# A nanobody against an OmpH family protein

The target is an OmpH family outer membrane protein from a Saprospiraceae bacterium: MKHLFMVFFLFFIGFTMNGQKNITFINQQVENLEIQLVKKGEHLKLTTLQLEELSKIFNEKFERVQTVLAKYSVKSEVSKEMTKIEDEFTPKVESILTFNQRLALHNERKKPVKSSLE

The starting binder is a 126-residue nanobody: QVQLVESGGGLVQAGGSLRLSCAASGNIRPVRTMGWYRQTPGSQRELVATILLISGALAGNTNYVDSVKGRFTISGDNAKNTVYLQMSSLKPEDTAVYYCNLRQIVVEEIKRYDYWGQGTQVTVSS

The two are predicted to dock like this:
Amino acid sequence: MKHLFMVFFLFFIGFTMNGQKNITFINQQVENLEIQLVKKGEHLKLTTLQLEELSKIFNEKFERVQTVLAKYSVKSEVSKEMTKIEDEFTPKVESILTFNQRLALHNERKKPVKSSLE
Amino acid sequence: QVQLVESGGGLVQAGGSLRLSCAASGNIRPVRTMGWYRQTPGSQRELVATILLISGALAGNTNYVDSVKGRFTISGDNAKNTVYLQMSSLKPEDTAVYYCNLRQIVVEEIKRYDYWGQGTQVTVSS
Repeated sequence: MKHLFMVFFLFFIGFTMNGQKNITFINQQVENLEIQLVKKGEHLKLTTLQLEELSKIFNEKFERVQTVLAKYSVKSEVSKEMTKIEDEFTPKVESILTFNQRLALHNERKKPVKSSLE
Repeated sequence: QVQLVESGGGLVQAGGSLRLSCAASGNIRPVRTMGWYRQTPGSQRELVATILLISGALAGNTNYVDSVKGRFTISGDNAKNTVYLQMSSLKPEDTAVYYCNLRQIVVEEIKRYDYWGQGTQVTVSS
């Protein structure tokens, strides 16, 4: 999960279009979320209503990312602040999802934990 | 308005390799997901591998189903709107029709567009 954050950050920084930065960011976040869901089944794809709500959430996330990039220049401080953003926005995103969609994301993150906790 | 042309399928012995390619043309948006799905008779299509492509970016985020990790590699040529699936260490259970997919979610319209190729047969003999 946290390694996806660094990949998104690099893509966003390296891809800048005048007047379209927030839309490109939102599209990237939505596309990545959808593929994680459909890995467990096409029926788990985002609904139209979810796409609309997520666009608002990811636009808010975009603004927070821009604030961090404007305020911090040291890589370790930027990384720390980006982790805080991920921790803040993950619950907001998950609150939009159905139980089965959240279960699909949870199983992707925690596959080996069950065998180690017996 | 998007056309997908697949190539590279065929018959191969177990342990062998194949390389699939899929070229997309038409109205391609700057952010899209391309990839491969496969289907056997009587089953639903299942995701194999995807790559997230962003115009002007050098690297794409890749995803694989667990059964192909370490054996299959997806790659893309962003400028040509083309993706490749390098399949190695092929097993009889990889036998399927492989479909190229292009998905683009257009957030300003709150719409999803999915495009599919015609499919290419991959047959792995024991």

## The site

The site is mostly helical, running from target I23 to S55. Binder CDR3 lies across target I26, V30 and L51, with arginines reaching E34 and E42, while CDR1 and CDR2 meet the stretch from N27 to I35. Numbering is sequential along each chain, without an antibody scheme.

All structures and substitution effects here are computed, and none is measured. Each mutant is built on and compared with the baseline, the best design so far.

## The binder loops along the target helix

I105K/E108S, placed in the starting design, shifts predicted binding very unfavorably. Binder I105 lies against target V30, E31, E34 and L51, whereas E108 only grazes the target. The mutant has no reliable pose. A charge in this partly nonpolar seat is a plausible cause, though the substitutions are not separated.

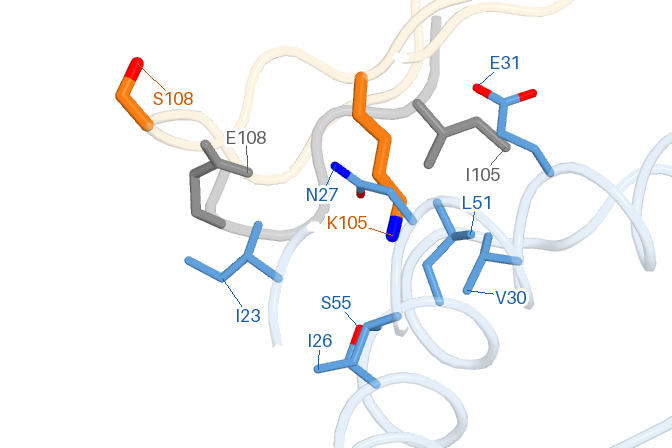
I105K/E108S overlaid on the earlier pose near target V30, E31 and L51, with old side chains gray, new ones orange and target residues blue. Throughout, dashed lines are the polar contacts of just the one model drawn; the text follows the consensus of the predictions, so the two can differ.

In the model, A57P renders the binder stickier toward the target, and it becomes the baseline. The alanine brushes target F15 and the proline brushes G14, which explains little. Proline may reshape CDR2 instead: binder L52 now packs against target N32, and T33 against target I35.

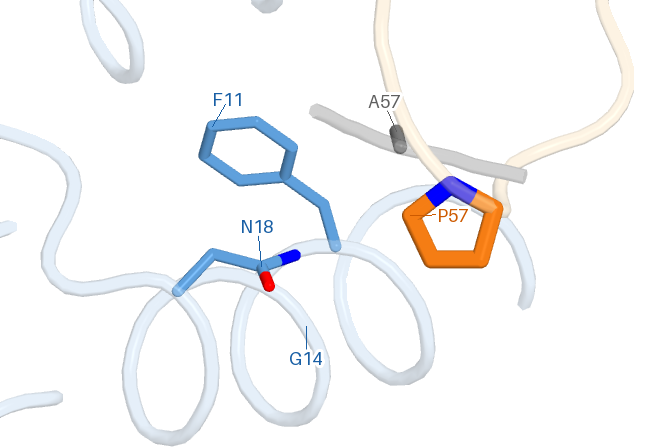
A57P near target F11, G14 and N18.

For V31L/R112S, predicted binding strength shrinks sharply. Binder V31 rests on target N27 and E31. R112 forms a salt bridge with target E34 and a hydrogen bond to the L46 backbone. Serine is too short and uncharged to do this job, and leucine may crowd the helix, but no dependable pose emerges to show which matters.

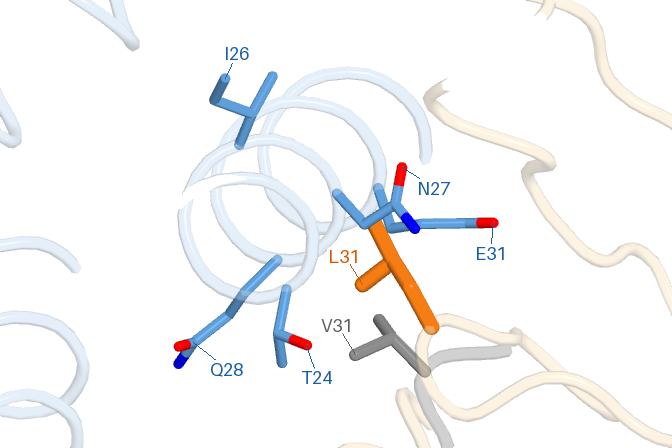
V31L overlaid on the earlier pose near target N27, Q28 and E31.

R103V/V107L is expected to lower affinity greatly, with the docking left uncertain. Valine cannot reproduce the salt bridges from binder R103 to target E34 and E42. Leucine also enlarges binder V107, which fits against target I26, N27 and V30. Lost charge pairing, crowding or both could be responsible.

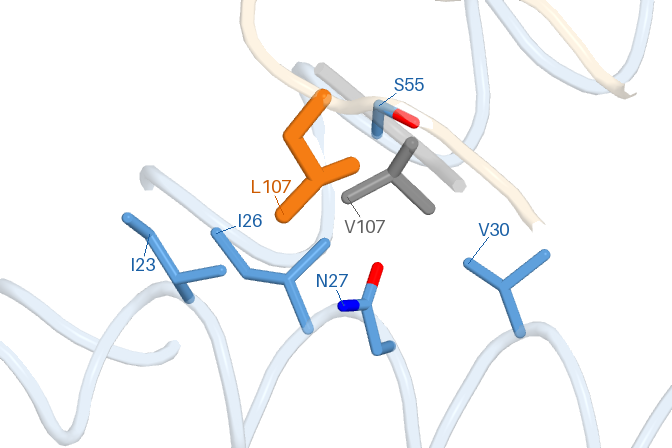
V107L near target I26, N27 and V30.

## CDR2 and the CDR3 arginines

L52D shifts predicted binding strongly for the worse. The binder's leucine packs against target N32, and with aspartate the model finds no convincing pose. Aspartate probably suits this spot poorly because it removes nonpolar surface and brings negative charge near target E31.

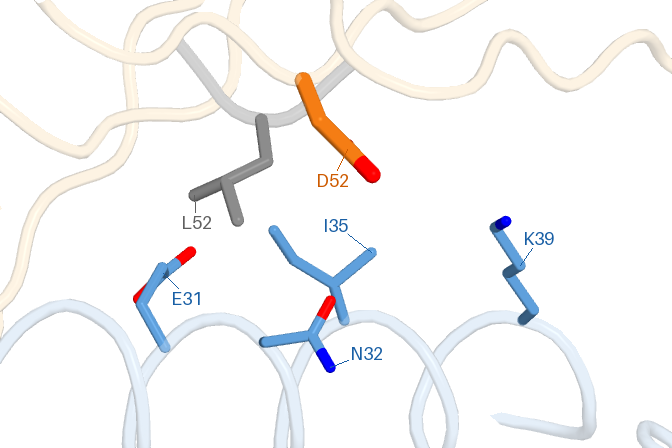
L52D near target E31, N32 and I35.

P57L/L58Y renders the modelled binder about as sticky as before, so the baseline stays. Binder P57 skims target G14, and L58 lies on target L10 and F11. Neither replacement keeps a steady contact, suggesting that this hydrophobic N-terminal stretch contributes little.

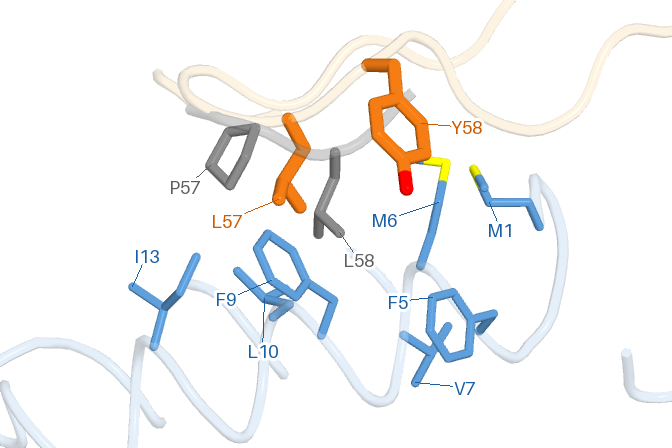
P57L/L58Y near target F9, L10 and I13.

For S55W/R103P, computed binding strength falls steeply and the pose becomes unreliable. Binder S55 has no lasting target contact, though tryptophan adds considerable bulk. Proline removes the R103 salt bridges and constrains the backbone. As with R103V, a second substitution prevents assigning the loss to the arginine alone.

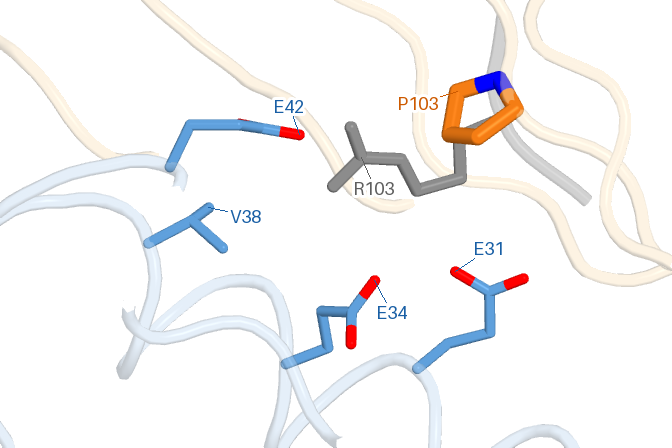
R103P overlaid on the earlier pose near target E34 and E42.

R112Y is expected to lower affinity severely, leaving no trustworthy pose. This single substitution isolates binder R112. Tyrosine can donate a hydrogen bond but cannot form the salt bridge to target E34. Together with the R112S mutant, this suggests a need for a long, positive side chain, despite nearby target K45.

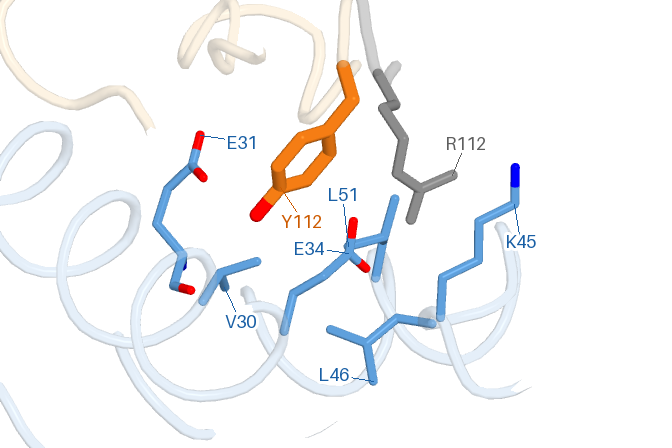
R112Y overlaid on the earlier pose near target E34, K45 and L46.

## CDR1 and CDR2 around target N27 to I35

R29S/L52I shifts predicted binding unfavorably. Binder R29 lightly touches target I23 and N27, and serine makes no steady contact. I52 keeps the packing on target N32 and adds E31, so the contacts offer no clear explanation. Either the lost reach or isoleucine's different branching could matter.

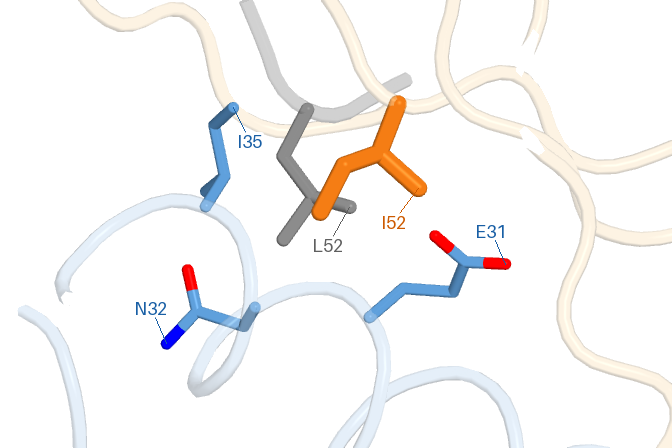
L52I near target E31, N32 and I35.

R29L/I51K renders the binder less sticky in the model. Binder L29 loses the arginine's light contacts, and K51 loses a slight touch on target I35. Binder V31, T50 and L52 also give up packing along the helix. Lysine may disturb the base of CDR2, although replacing R29 is common to this mutant and the previous one.

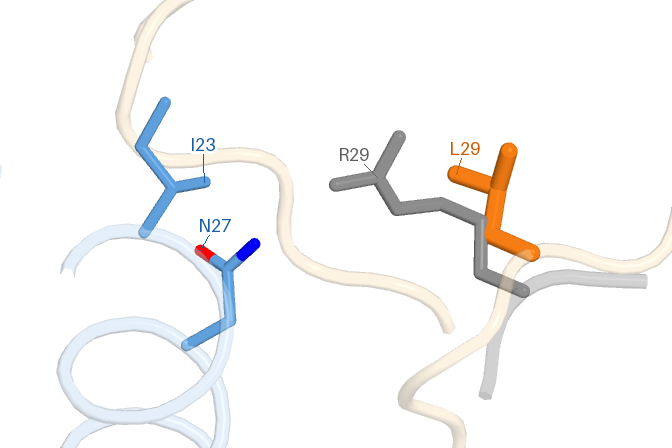
R29L near target I23 and N27.

For I54Q, predicted binding strength grows, making this the baseline. The binder's isoleucine only packs against target Q28, while glutamine both packs and hydrogen-bonds to it. An amide seems well matched to this polar neighbor. Binder I105 also gains a backbone hydrogen bond to target N27.

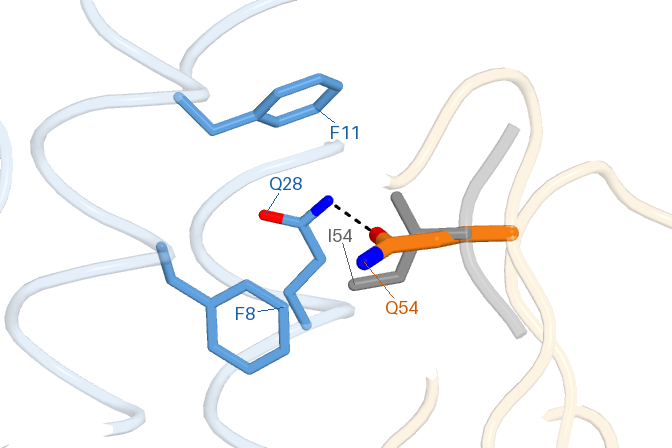
I54Q near target F8, F11 and Q28.

V31S/T33Q is expected to raise affinity, and both substitutions carry forward. Binder V31 contacts target N27, Q28 and E31, while serine touches only E31. Q33 keeps the packing on target I35 but drops threonine's hydrogen bond to E31. Binder R29 now hydrogen-bonds to target N27, although Q54 loses its bond to Q28. CDR1 may be settling more comfortably, but neither substitution can take sole credit.

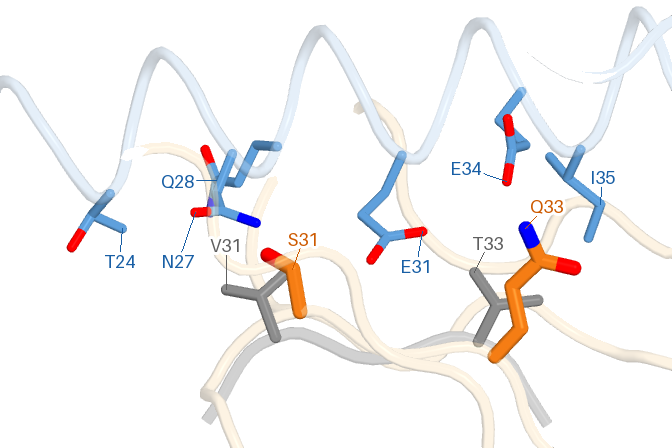
V31S/T33Q near target N27, Q28, E31 and I35.

Q33Y/T50V shifts predicted binding far in the unfavorable direction. Binder Y33 keeps target I35, adds packing on E31 and E34, and hydrogen-bonds to E34. V50 packs on I35, which threonine only grazes. These gains do not explain the outcome. The added bulk may displace neighbors, since binder R29 loses its bond to target N27 and L52 leaves I35.

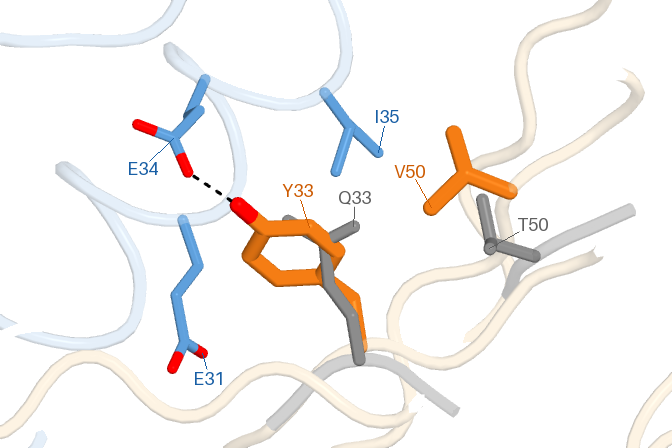
Q33Y/T50V near target E31, E34 and I35.

## The flanks of the site

G56E/I110P renders the modelled binder stickier and becomes the baseline. Binder E56 packs on target Q28, where glycine has no steady contact. P110 retains isoleucine's packing on target L51 and E52 but releases T48. New hydrogen bonds link binder Q54 to target N32, and the binder G60 backbone to target Q36 and K39. Both substitutions restrict backbone freedom, which may help position the loops.

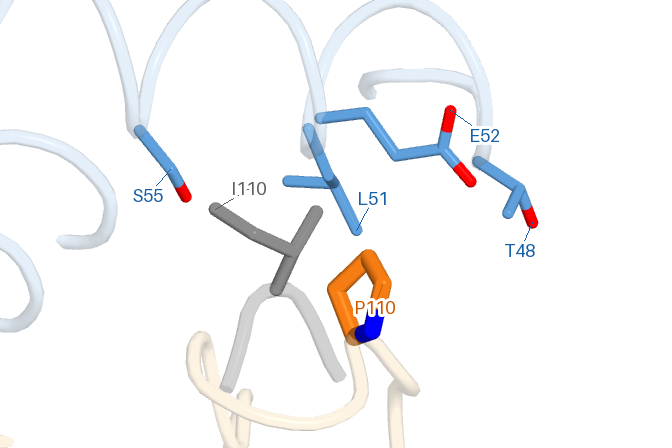
I110P near target T48, L51 and E52.

For V107Q/R112Y, predicted binding strength drops heavily, with no credible pose. Glutamine puts a longer, polar group where binder V107 meets target I26 and V30, and tyrosine again forfeits the salt bridge to target E34. R112Y alone does comparable damage on an earlier baseline, so little can be concluded about V107Q.

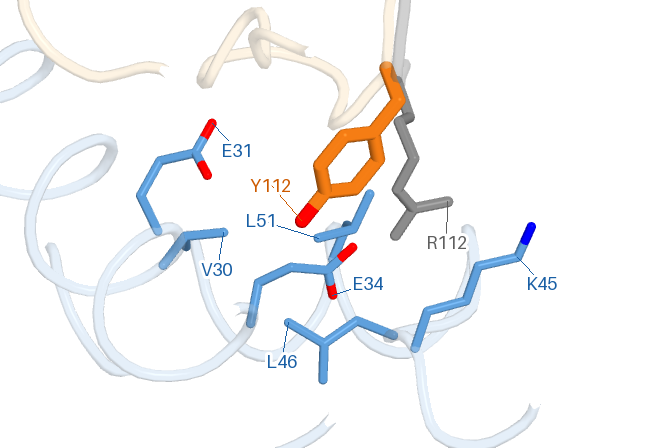
R112Y overlaid on the earlier pose near target E34, K45 and L46.

S31V/Q54Y is expected to lower affinity substantially. Binder V31 regains contact with target N27 and Q28, while Y54 packs on target F11 in place of glutamine's hydrogen bond to N32. The binder G60 backbone also loses its bonds to target Q36 and K39. The ring may draw CDR2 off the helix, though the valine could contribute too.

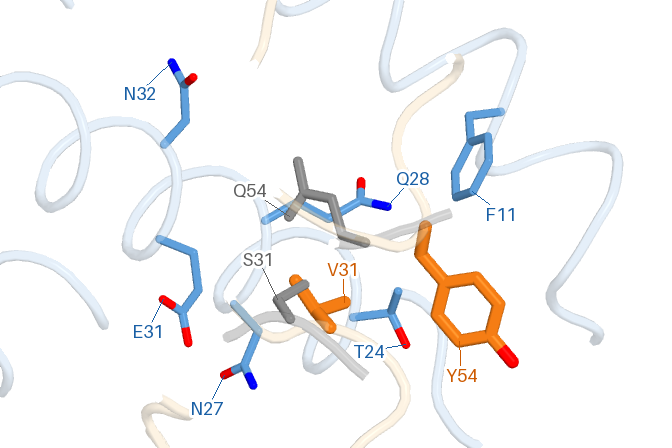
S31V/Q54Y near target F11, N27, Q28 and N32.

## The whole interface

The best design carries V31S/T33Q/I54Q/G56E/A57P/I110P and is predicted to bind far better than the start, with a confidently modelled interface.

Its sequence is: QVQLVESGGGLVQAGGSLRLSCAASGNIRPSRQMGWYRQTPGSQRELVATILLQSEPLAGNTNYVDSVKGRFTISGDNAKNTVYLQMSSLKPEDTAVYYCNLRQIVVEEPKRYDYWGQGTQVTVSS

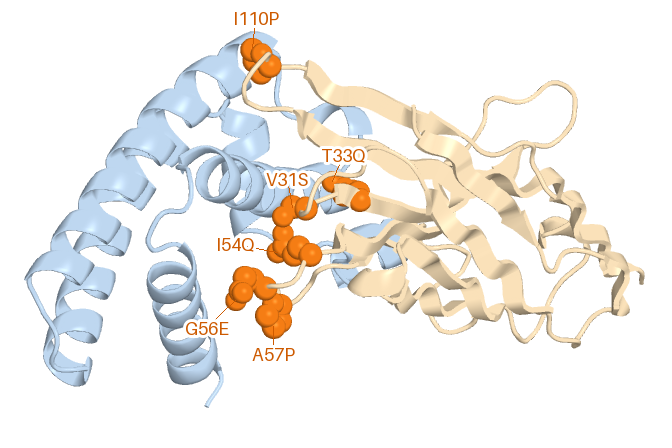
The final complex, with the target pale blue, the binder pale orange and side chains that differ from the start as orange spheres.

The predictions favor keeping the CDR3 core. Nonpolar binder I105 and V107 cover target I26, V30 and L51, and their backbones hydrogen-bond to the helix. Positive binder R112 and R103 pair with target E34 and E42, respectively. Only R112 is tested alone, so the evidence is firmest there.

In CDR1 and CDR2, the predictions favor a nonpolar leucine at binder 52 and a hydrogen-bonding glutamine at 54. They also favor long R29 reaching target N27, small S31 paired with Q33, and P57. E56 and P110 are supported as a pair.

The changes to avoid are a negative charge at binder 52 and loss of either CDR3 arginine. On evidence from double mutants, the predictions also disfavor lysine at 51 or 105 and large rings at 33 or 54, even when a ring adds contacts.